How a nanobody meets an arginine-rich helix on a bacterial HEPN domain

What stands out on this target's surface? It is an arginine, positively charged and long, on a helix where other arginines sit close by. The target is a HEPN domain-containing protein from bacteria, and the binder is a nanobody, a single antibody domain that reaches its target mainly through three loops, CDR1, CDR2 and CDR3. Every structure and every verdict here is computed by a structure prediction model; nothing has been measured in a laboratory.

The target's sequence: MYLEDLCFDAQQAAEKALKALCIERGIEFPYVHDLARLITLLQDEGQPVPDEVTEAGRLTRYAVFTRYPGLDDPVTEEDHNRAVSIAERVVEWVEDRLDAGGGTPDS
The starting nanobody's sequence: QVQLQESGGGLVQAGGSLRLSCAASGSDISNNIMGWYRQAPGKQREFVAISSVGYPEYAGSVKGRFTISRDNAKNTVYLQMNSLEPEDTAVYYCNVMEGDPLYWGQGTQVTVSA

Modelled complex:
């Protein structure tokens, strides 16, 4: 398995987690791959986001390589380790939010 | 629908600076990934810079010299180019990812003389 694929998988995990939290909270989001934008939407709705989760914006690049011509910078093992660490923090944080309250408004 | 208009290109001596602008319409840049590419004569279009909200990335050859920025109120993205070299001579293209497809501007010529 290539490091680039693993970094893409890490980005996808974080993206899906953040979108799941948005859906749980009834937050509409545009069709974006920009993880920093998803985090901003959560913050605008009053969700405090830890600094370690805001680092998810660094993962956005791994989703865009396939859409941008010639964007082929080598991914290092250090890049991979950071990407996995960030994605794990994001997923754990989202899971805690979903487990802690099931945040759906009563209606 | 989506339209991008680059400006700010021109002729500059090596060591000089230019600031490129890219005004967007039909796309709200605050929601979208914006970027700059360039194409020198006889070469393929190459990556220069890309900006998600808050996380810019640069080609190695321009890192430290070029800065991408945006003004969401003007719906405009910029490329500040410092310490220009003759090798930076190219047509510079702005792009935006609106949904899945990339949209491109018509380009602005930058010429760096020795």
């Amino acid at each position: 398995m290539y490091l680039e694929d693993l970094c893409f998988d890490a980005q996808q995990a974080a993206e899906k987690a953040l979108k799941a939290l948005c859906i749980e909270r009834g937050i509409e989001f545009p069709y974006v791959h920009d993880l920093a934008r998803l985090i901003t939407l959560l913050q605008d709705e009053g969700q405090p986001v830890p600094d370690e989760v805001t680092e998810a914006g660094r993962l956005t690049r791994y989703a865009v390589f396939t859409r941008y011509p010639g964007l082929d910078d080598p991914v290092t093992e250090e890049d991979h380790n950071r990407a996995v660490s960030i994605a794990e923090r994001v997923v754990e944080w989202v899971e805690d939010r979903l487990d802690a309250g099931g945040g759906t408004p009563d209606s | 629908q989506v339209q991008l208009q680059e400006s700010g290109g021109g002729l500059v001596q090596a060591g000089g600076s230019l600031r490129l602008s890219c005004a967007a319409s039909g796309s709200d840049i605050s929601n979208n990934i914006m970027g700059w590419y360039r194409q020198a004569p006889g070469k393929q279009r190459e990556f220069v810079a890309i900006s998600s909200v808050g996380y810019p990335e640069y080609a190695g050859s321009v890192k430290g010299r070029f800065t991408i920025s945006r003004d969401n109120a003007k719906n405009t993205v910029y490329l500040q180019m410092n310490s220009l070299e003759p090798e930076d001579t190219a047509v510079y293209y702005c792009n935006v990812m609106e949904g899945d497809p990339l949209y491109w501007g018509q380009g602005t010529q930058v010429t760096v003389s020795a």

Where does the starting design touch the target? The arginine is the target's Arg61, and the binder's Glu57, in CDR2, forms a salt bridge with it. Asp100 in the binder's CDR3 pairs with the target's Arg67 in the same way. Around these charges, the binder's Ile33, Ile50, Met97 and Leu102 lie against target residues such as Val64 and Tyr68. Binder residues are numbered sequentially along the chain. The starting design is the first template, and a variant replaces it only if its predicted binding is better.

True or false: the P56E, E57D variant is predicted to bind the target less tightly than the template does? Both positions are in CDR2. Pro56 has no steady contact with the target, while Glu57 holds Arg61 by charge and contact.

False; it is predicted to bind more tightly, and it becomes the template. Asp57 keeps the salt bridge with Arg61, and Glu56 still has no steady contact. The whole pose shifts, bringing the binder's Arg45 against the target's Leu71 and into a backbone hydrogen bond with Asp72, while Asn31 and Tyr55 lose hydrogen bonds. The new framework contacts may account for the gain, but the two swaps can't be credited separately.

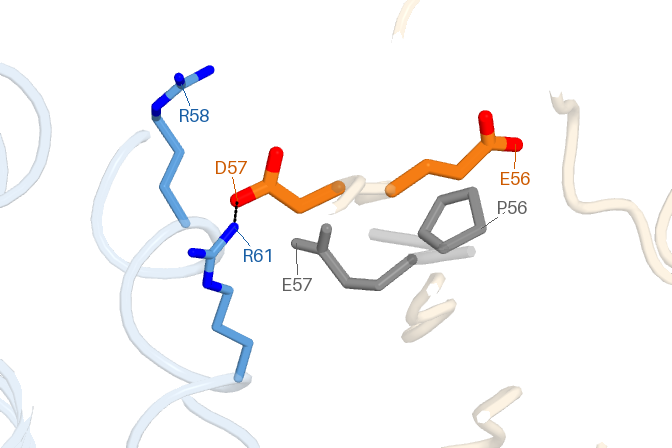
P56E and E57D near the target's Arg58 and Arg61, with the old side chains in gray, the new ones in orange and the target's residues in blue. Only one of the repeated predictions is pictured each time, with dashes for its possible hydrogen bonds; the discussion ignores those that don't recur across predictions.

Is predicted binding lost with I33V and Y55A together? Ile33, in CDR1, rests on the target's Asp34 and Thr60. Tyr55, in CDR2, covers Gly57 and Arg58 and hydrogen-bonds to the backbone of Arg58.

No, the model expects it to be gained, and this variant is the new template. Val33 keeps both of its neighbors, and Ala55 still touches Gly57. Asp57 now forms salt bridges with the target's Arg58 and Arg82 as well. Those added charge pairs plausibly outweigh what the tyrosine gave up, though the share of each swap is unknown.

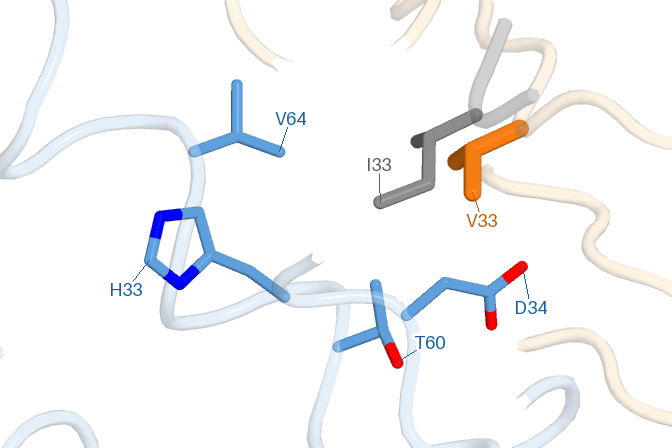
I33V beside the target's His33, Asp34, Thr60 and Val64.

What's the likely effect of S52N with M97Y? Ser52, in CDR2, only grazes the target's Asp34, Ala36 and Gly57. Met97, in CDR3, lies against Val64.

Likely a large loss in binding, so the template stays. The model no longer settles on a dependable placement for the binder, so there are no new contacts to read. Either swap, or the pair, could be responsible, and the contacts don't say which.

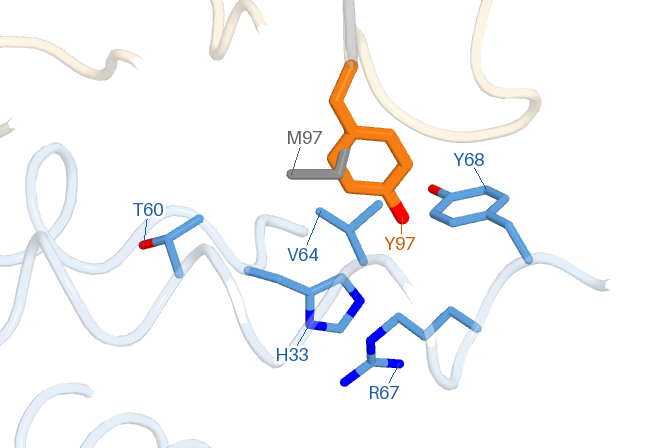
M97Y laid onto the earlier design's pose, near the target's His33, Thr60, Val64, Arg67 and Tyr68.

Is the pair S52G and E56D predicted to reduce binding to the target? Ser52 makes the same light contacts as before, and Glu56 just brushes Arg58.

Yes, it is predicted to reduce it, and the template is unchanged. Gly52 keeps only a faint touch on Ala36, while Asp56 gains a hydrogen bond from its backbone to Arg58. Glycine has no side chain to offer, which may cost more than that bond returns, but the swaps were made together.

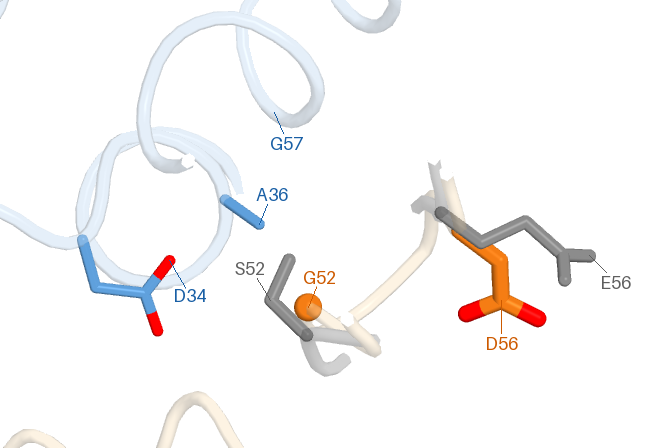
S52G and E56D near the target's Asp34, Ala36 and Gly57.

Is binding predicted to be better or worse after S52R and D57Q? Ser52 is still at the edge of the contact. Asp57 has salt bridges to the target's Arg58, Arg61 and Arg82.

Much worse, by the model's estimate, and the template holds. No trustworthy pose emerges. Glutamine is polar but uncharged, so it can't replace aspartate's salt bridges, a likely part of the loss. What Arg52 contributes remains hidden.

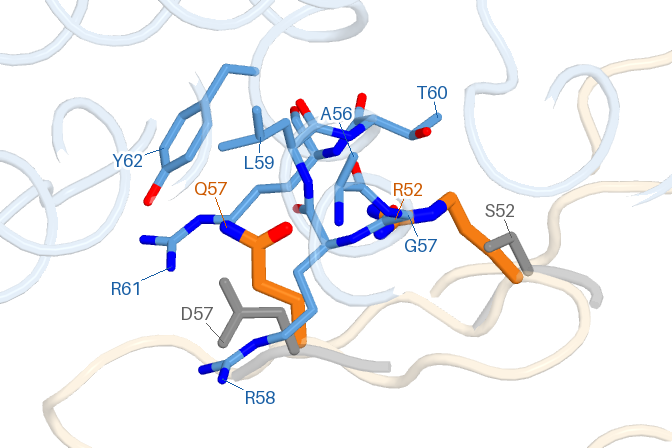
S52R and D57Q laid onto the earlier design's pose, near target residues including Gly57, Arg58, Thr60 and Arg61.

Is Y58D likely to be harmful to binding? Tyr58, at the end of CDR2, reaches the target through its backbone, which hydrogen-bonds to Arg61.

Yes, likely very harmful, and the template is kept. Asp58 hardly meets Arg61, and the backbone bond is gone. A negative charge near an arginine might have been expected to help, so the contacts don't explain so large a predicted loss.

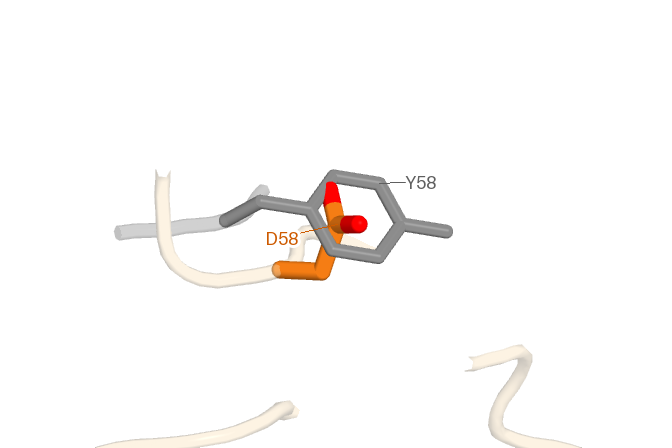
Y58D in the binder's CDR2, with no target residue close enough to be drawn.

True or false: the V33Y, M97F variant is predicted to bind the target less tightly than the template does? Val33 sits on the target's Asp34 and Thr60, and Met97 on Val64.

True, it is predicted to bind far less tightly, and the template remains. The model again offers no reliable arrangement. Both new side chains are bulky, so crowding is possible, but neither swap was tried alone.

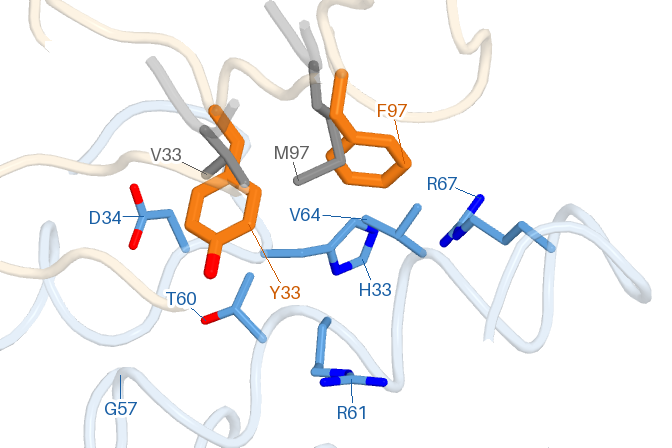
V33Y and M97F near target residues including His33, Asp34, Thr60, Val64 and Arg67.

Is predicted binding lost with D57W? The residue being replaced is the aspartate that pairs with Arg58, Arg61 and Arg82 on the target.

Yes, binding is expected to decline sharply, and the template stands. Trp57 does lie against Arg61 and Phe65, but the pose shifts: Val33 trades Asp34 and Thr60 for Val64, and Tyr37 leaves Leu71. Tryptophan has no charge to offer the arginines, which probably matters more than its added surface.

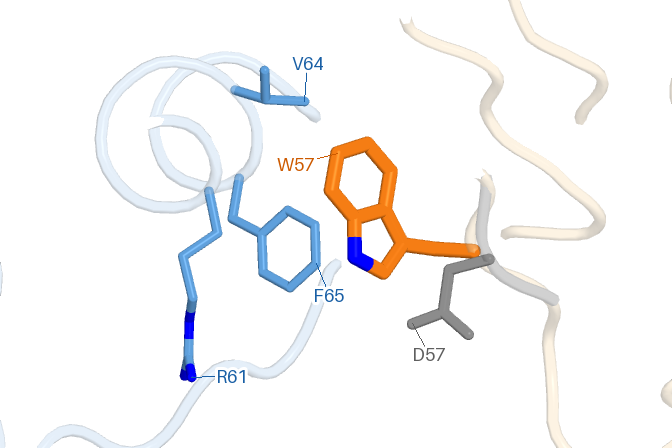
D57W near the target's Arg61, Val64 and Phe65, with the old binder laid onto the new pose.

What's the likely effect of D57S? This time the aspartate, with its three salt bridges, gives way to a small, uncharged residue, and nothing else changes.

Likely a large loss in binding, so the template is retained. The predicted placement becomes too uncertain to read contacts from. Because serine is small as well as polar, bulk is an unlikely culprit, and the missing negative charge is the simplest inference.

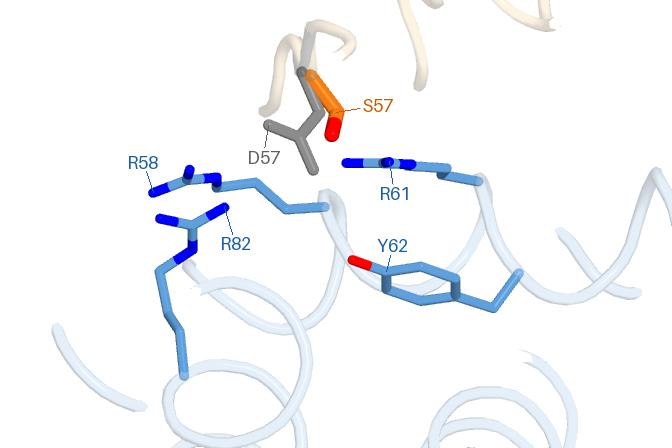
D57S laid onto the earlier design's pose, near the target's Arg58, Arg61, Tyr62 and Arg82.

Is the pair D57L and L102G predicted to reduce binding to the target? Asp57 has its arginine partners, and Leu102, in CDR3, rests on the target's Val64 and Tyr68.

Yes, it is predicted to reduce it greatly, and the template doesn't change. No firm pose is found. The pair removes a charge at one position and a greasy side chain at the other, and either loss could hurt; this variant can't separate them.

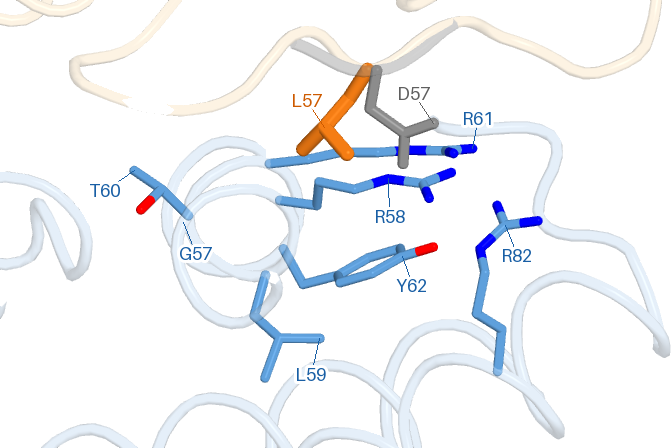
D57L laid onto the earlier design's pose, near target residues including Arg58, Arg61, Tyr62 and Arg82.

Is binding predicted to be better or worse after Y58T? Tyr58 still offers the target a backbone hydrogen bond to Arg61.

Neither; binding is expected to be about the same, and the template is not replaced. Thr58 makes only slight contact with Arg61. The tyrosine's ring therefore seems dispensable here, in keeping with its contact coming from the backbone.

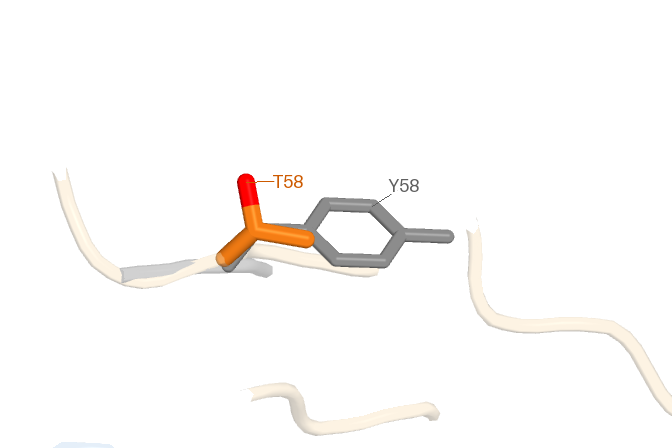
Y58T in the binder's CDR2, with no target residue close enough to be drawn.

Is the pair V53L and Y58F likely to be harmful to binding? Val53, in CDR2, makes marginal contact with the target's Ala36, and Tyr58 has its backbone bond to Arg61.

No, likely neutral, and the template carries on. Leu53 now sits firmly against Ala36, while Phe58 only skims Arg61. A little more greasy contact at this edge appears to buy nothing overall, unless the two swaps offset each other.

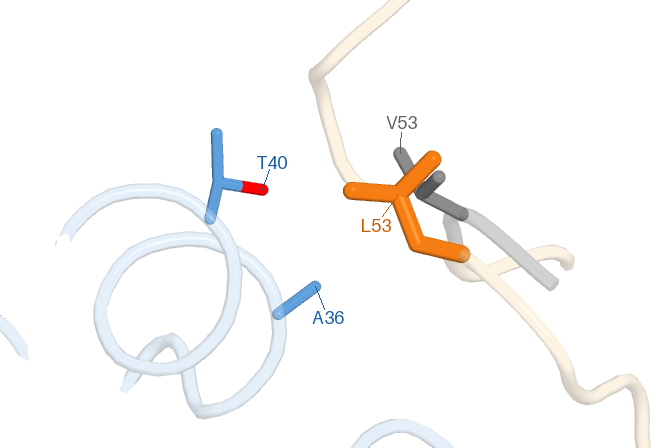
V53L near the target's Ala36 and Thr40, with the old binder laid onto the new pose.

True or false: the M97W variant is predicted to bind the target less tightly than the template does? Met97 lies against the target's Val64.

False; it is predicted to bind more tightly, and it becomes the template. Trp97 spreads over His33, Thr60, Ala63, Val64, Arg67 and Tyr68, and hydrogen-bonds to Tyr68. Asp100 exchanges its backbone bond to Tyr68 for one from its side chain, and leaves Tyr31. A large aromatic surface that can also hydrogen-bond probably suits this mixed patch.

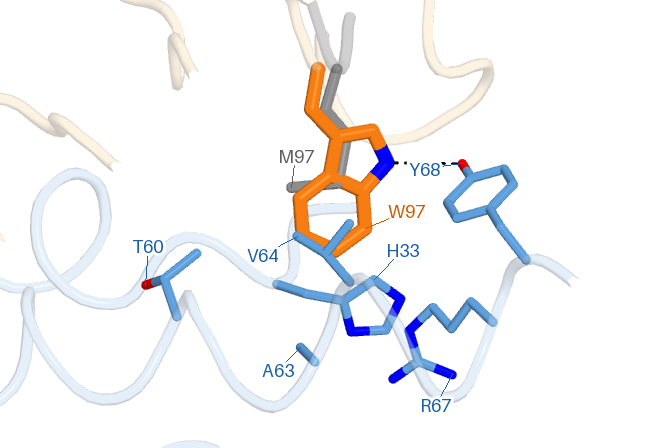
M97W near the target's His33, Thr60, Ala63, Val64, Arg67 and Tyr68.

Is predicted binding lost with D100W? Asp100, in CDR3, hydrogen-bonds to the target's Tyr68.

Yes, binding is predicted to fall heavily, and the template is untouched. The model can't place this variant with any assurance. Tryptophan is far bulkier than aspartate and carries no negative charge; either difference could be to blame.

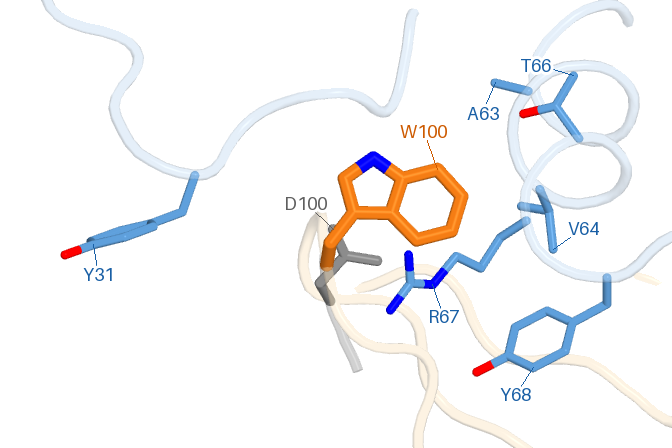
D100W near target residues including Tyr31, Val64, Arg67 and Tyr68.

What's the likely effect of D57E with W97A? Asp57 now pairs with Arg58 and Arg61, and Trp97 has its broad contact around Val64 and Tyr68.

Likely a large loss in binding, and the template survives. No dependable pose appears. Alanine is too small to cover what tryptophan covers, a probable cause, while the effect of Glu57 stays unresolved because it keeps the negative charge.

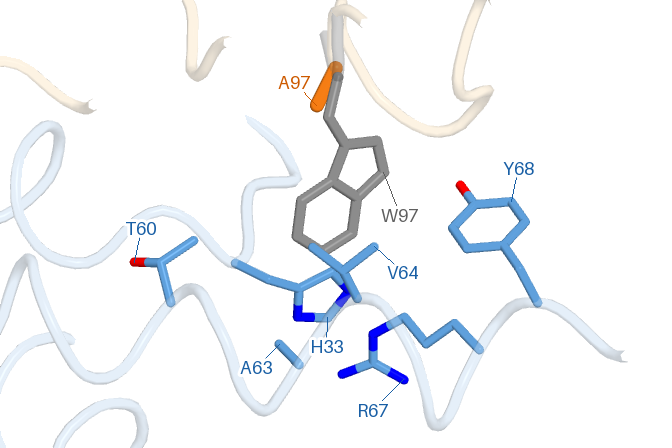
W97A laid onto the earlier design's pose, near the target's His33, Thr60, Ala63, Val64, Arg67 and Tyr68.

Is L102V predicted to reduce binding to the target? Leu102 rests on Tyr68 and hydrogen-bonds to it through its backbone.

Yes, it is predicted to reduce it, so the template stays. Val102 keeps both contacts, but Trp97 and Asp100 lose theirs with Tyr68, while Ser52 gains a hydrogen bond to Asp34. The smaller valine may support its CDR3 neighbors less well.

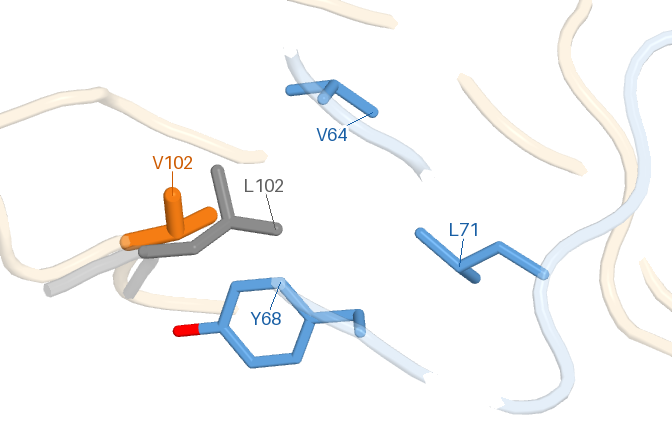
L102V near the target's Val64, Tyr68 and Leu71.

Which design comes out best? It is the one carrying P56E, E57D, I33V, Y55A and M97W. It is predicted to bind far better than the starting design, though its modelled interface is only moderately certain.

The best design's sequence: QVQLQESGGGLVQAGGSLRLSCAASGSDISNNVMGWYRQAPGKQREFVAISSVGAEDYAGSVKGRFTISRDNAKNTVYLQMNSLEPEDTAVYYCNVWEGDPLYWGQGTQVTVSA

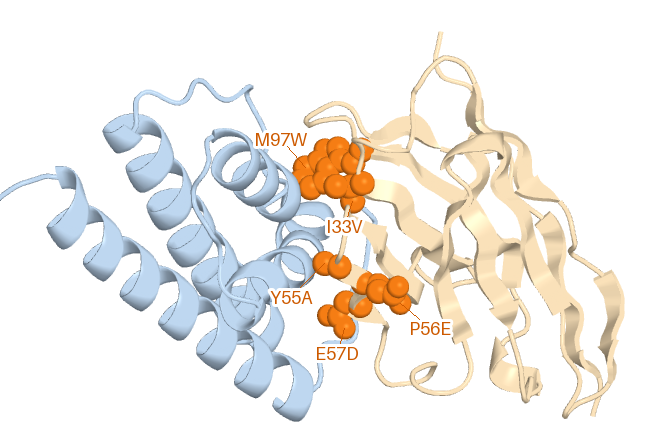
The whole final complex, with the target in pale blue, the binder in pale orange and the side chains that differ from the start shown as orange spheres.

What, then, does this target want from a binder? The predictions favor a negative charge at position 57, facing Arg58 and Arg61. Aspartate serves there, and serine or tryptophan alone is expected to cost a great deal; changing that aspartate back to glutamate was never tested by itself. At position 97 they favor tryptophan, broad enough to cover the patch from His33 to Tyr68. Tyrosine, phenylalanine and alanine did poorly there, but always beside another swap. Asp100 and Leu102 are best left alone, since tryptophan at the first and even valine at the second are predicted to weaken binding.

Position 58 is more forgiving: threonine is tolerated and phenylalanine probably is, but aspartate should be avoided, so negative charge isn't welcome everywhere near the arginines. Valine at 33 and alanine at 55 belong to a favorable pair, and serine at 52 looks worth keeping, although no swap at these three positions was tested alone. Beyond the loops, the binder's Arg45 and Phe47 meet the target around Leu71 to Asp73, contacts a new design would do well to preserve.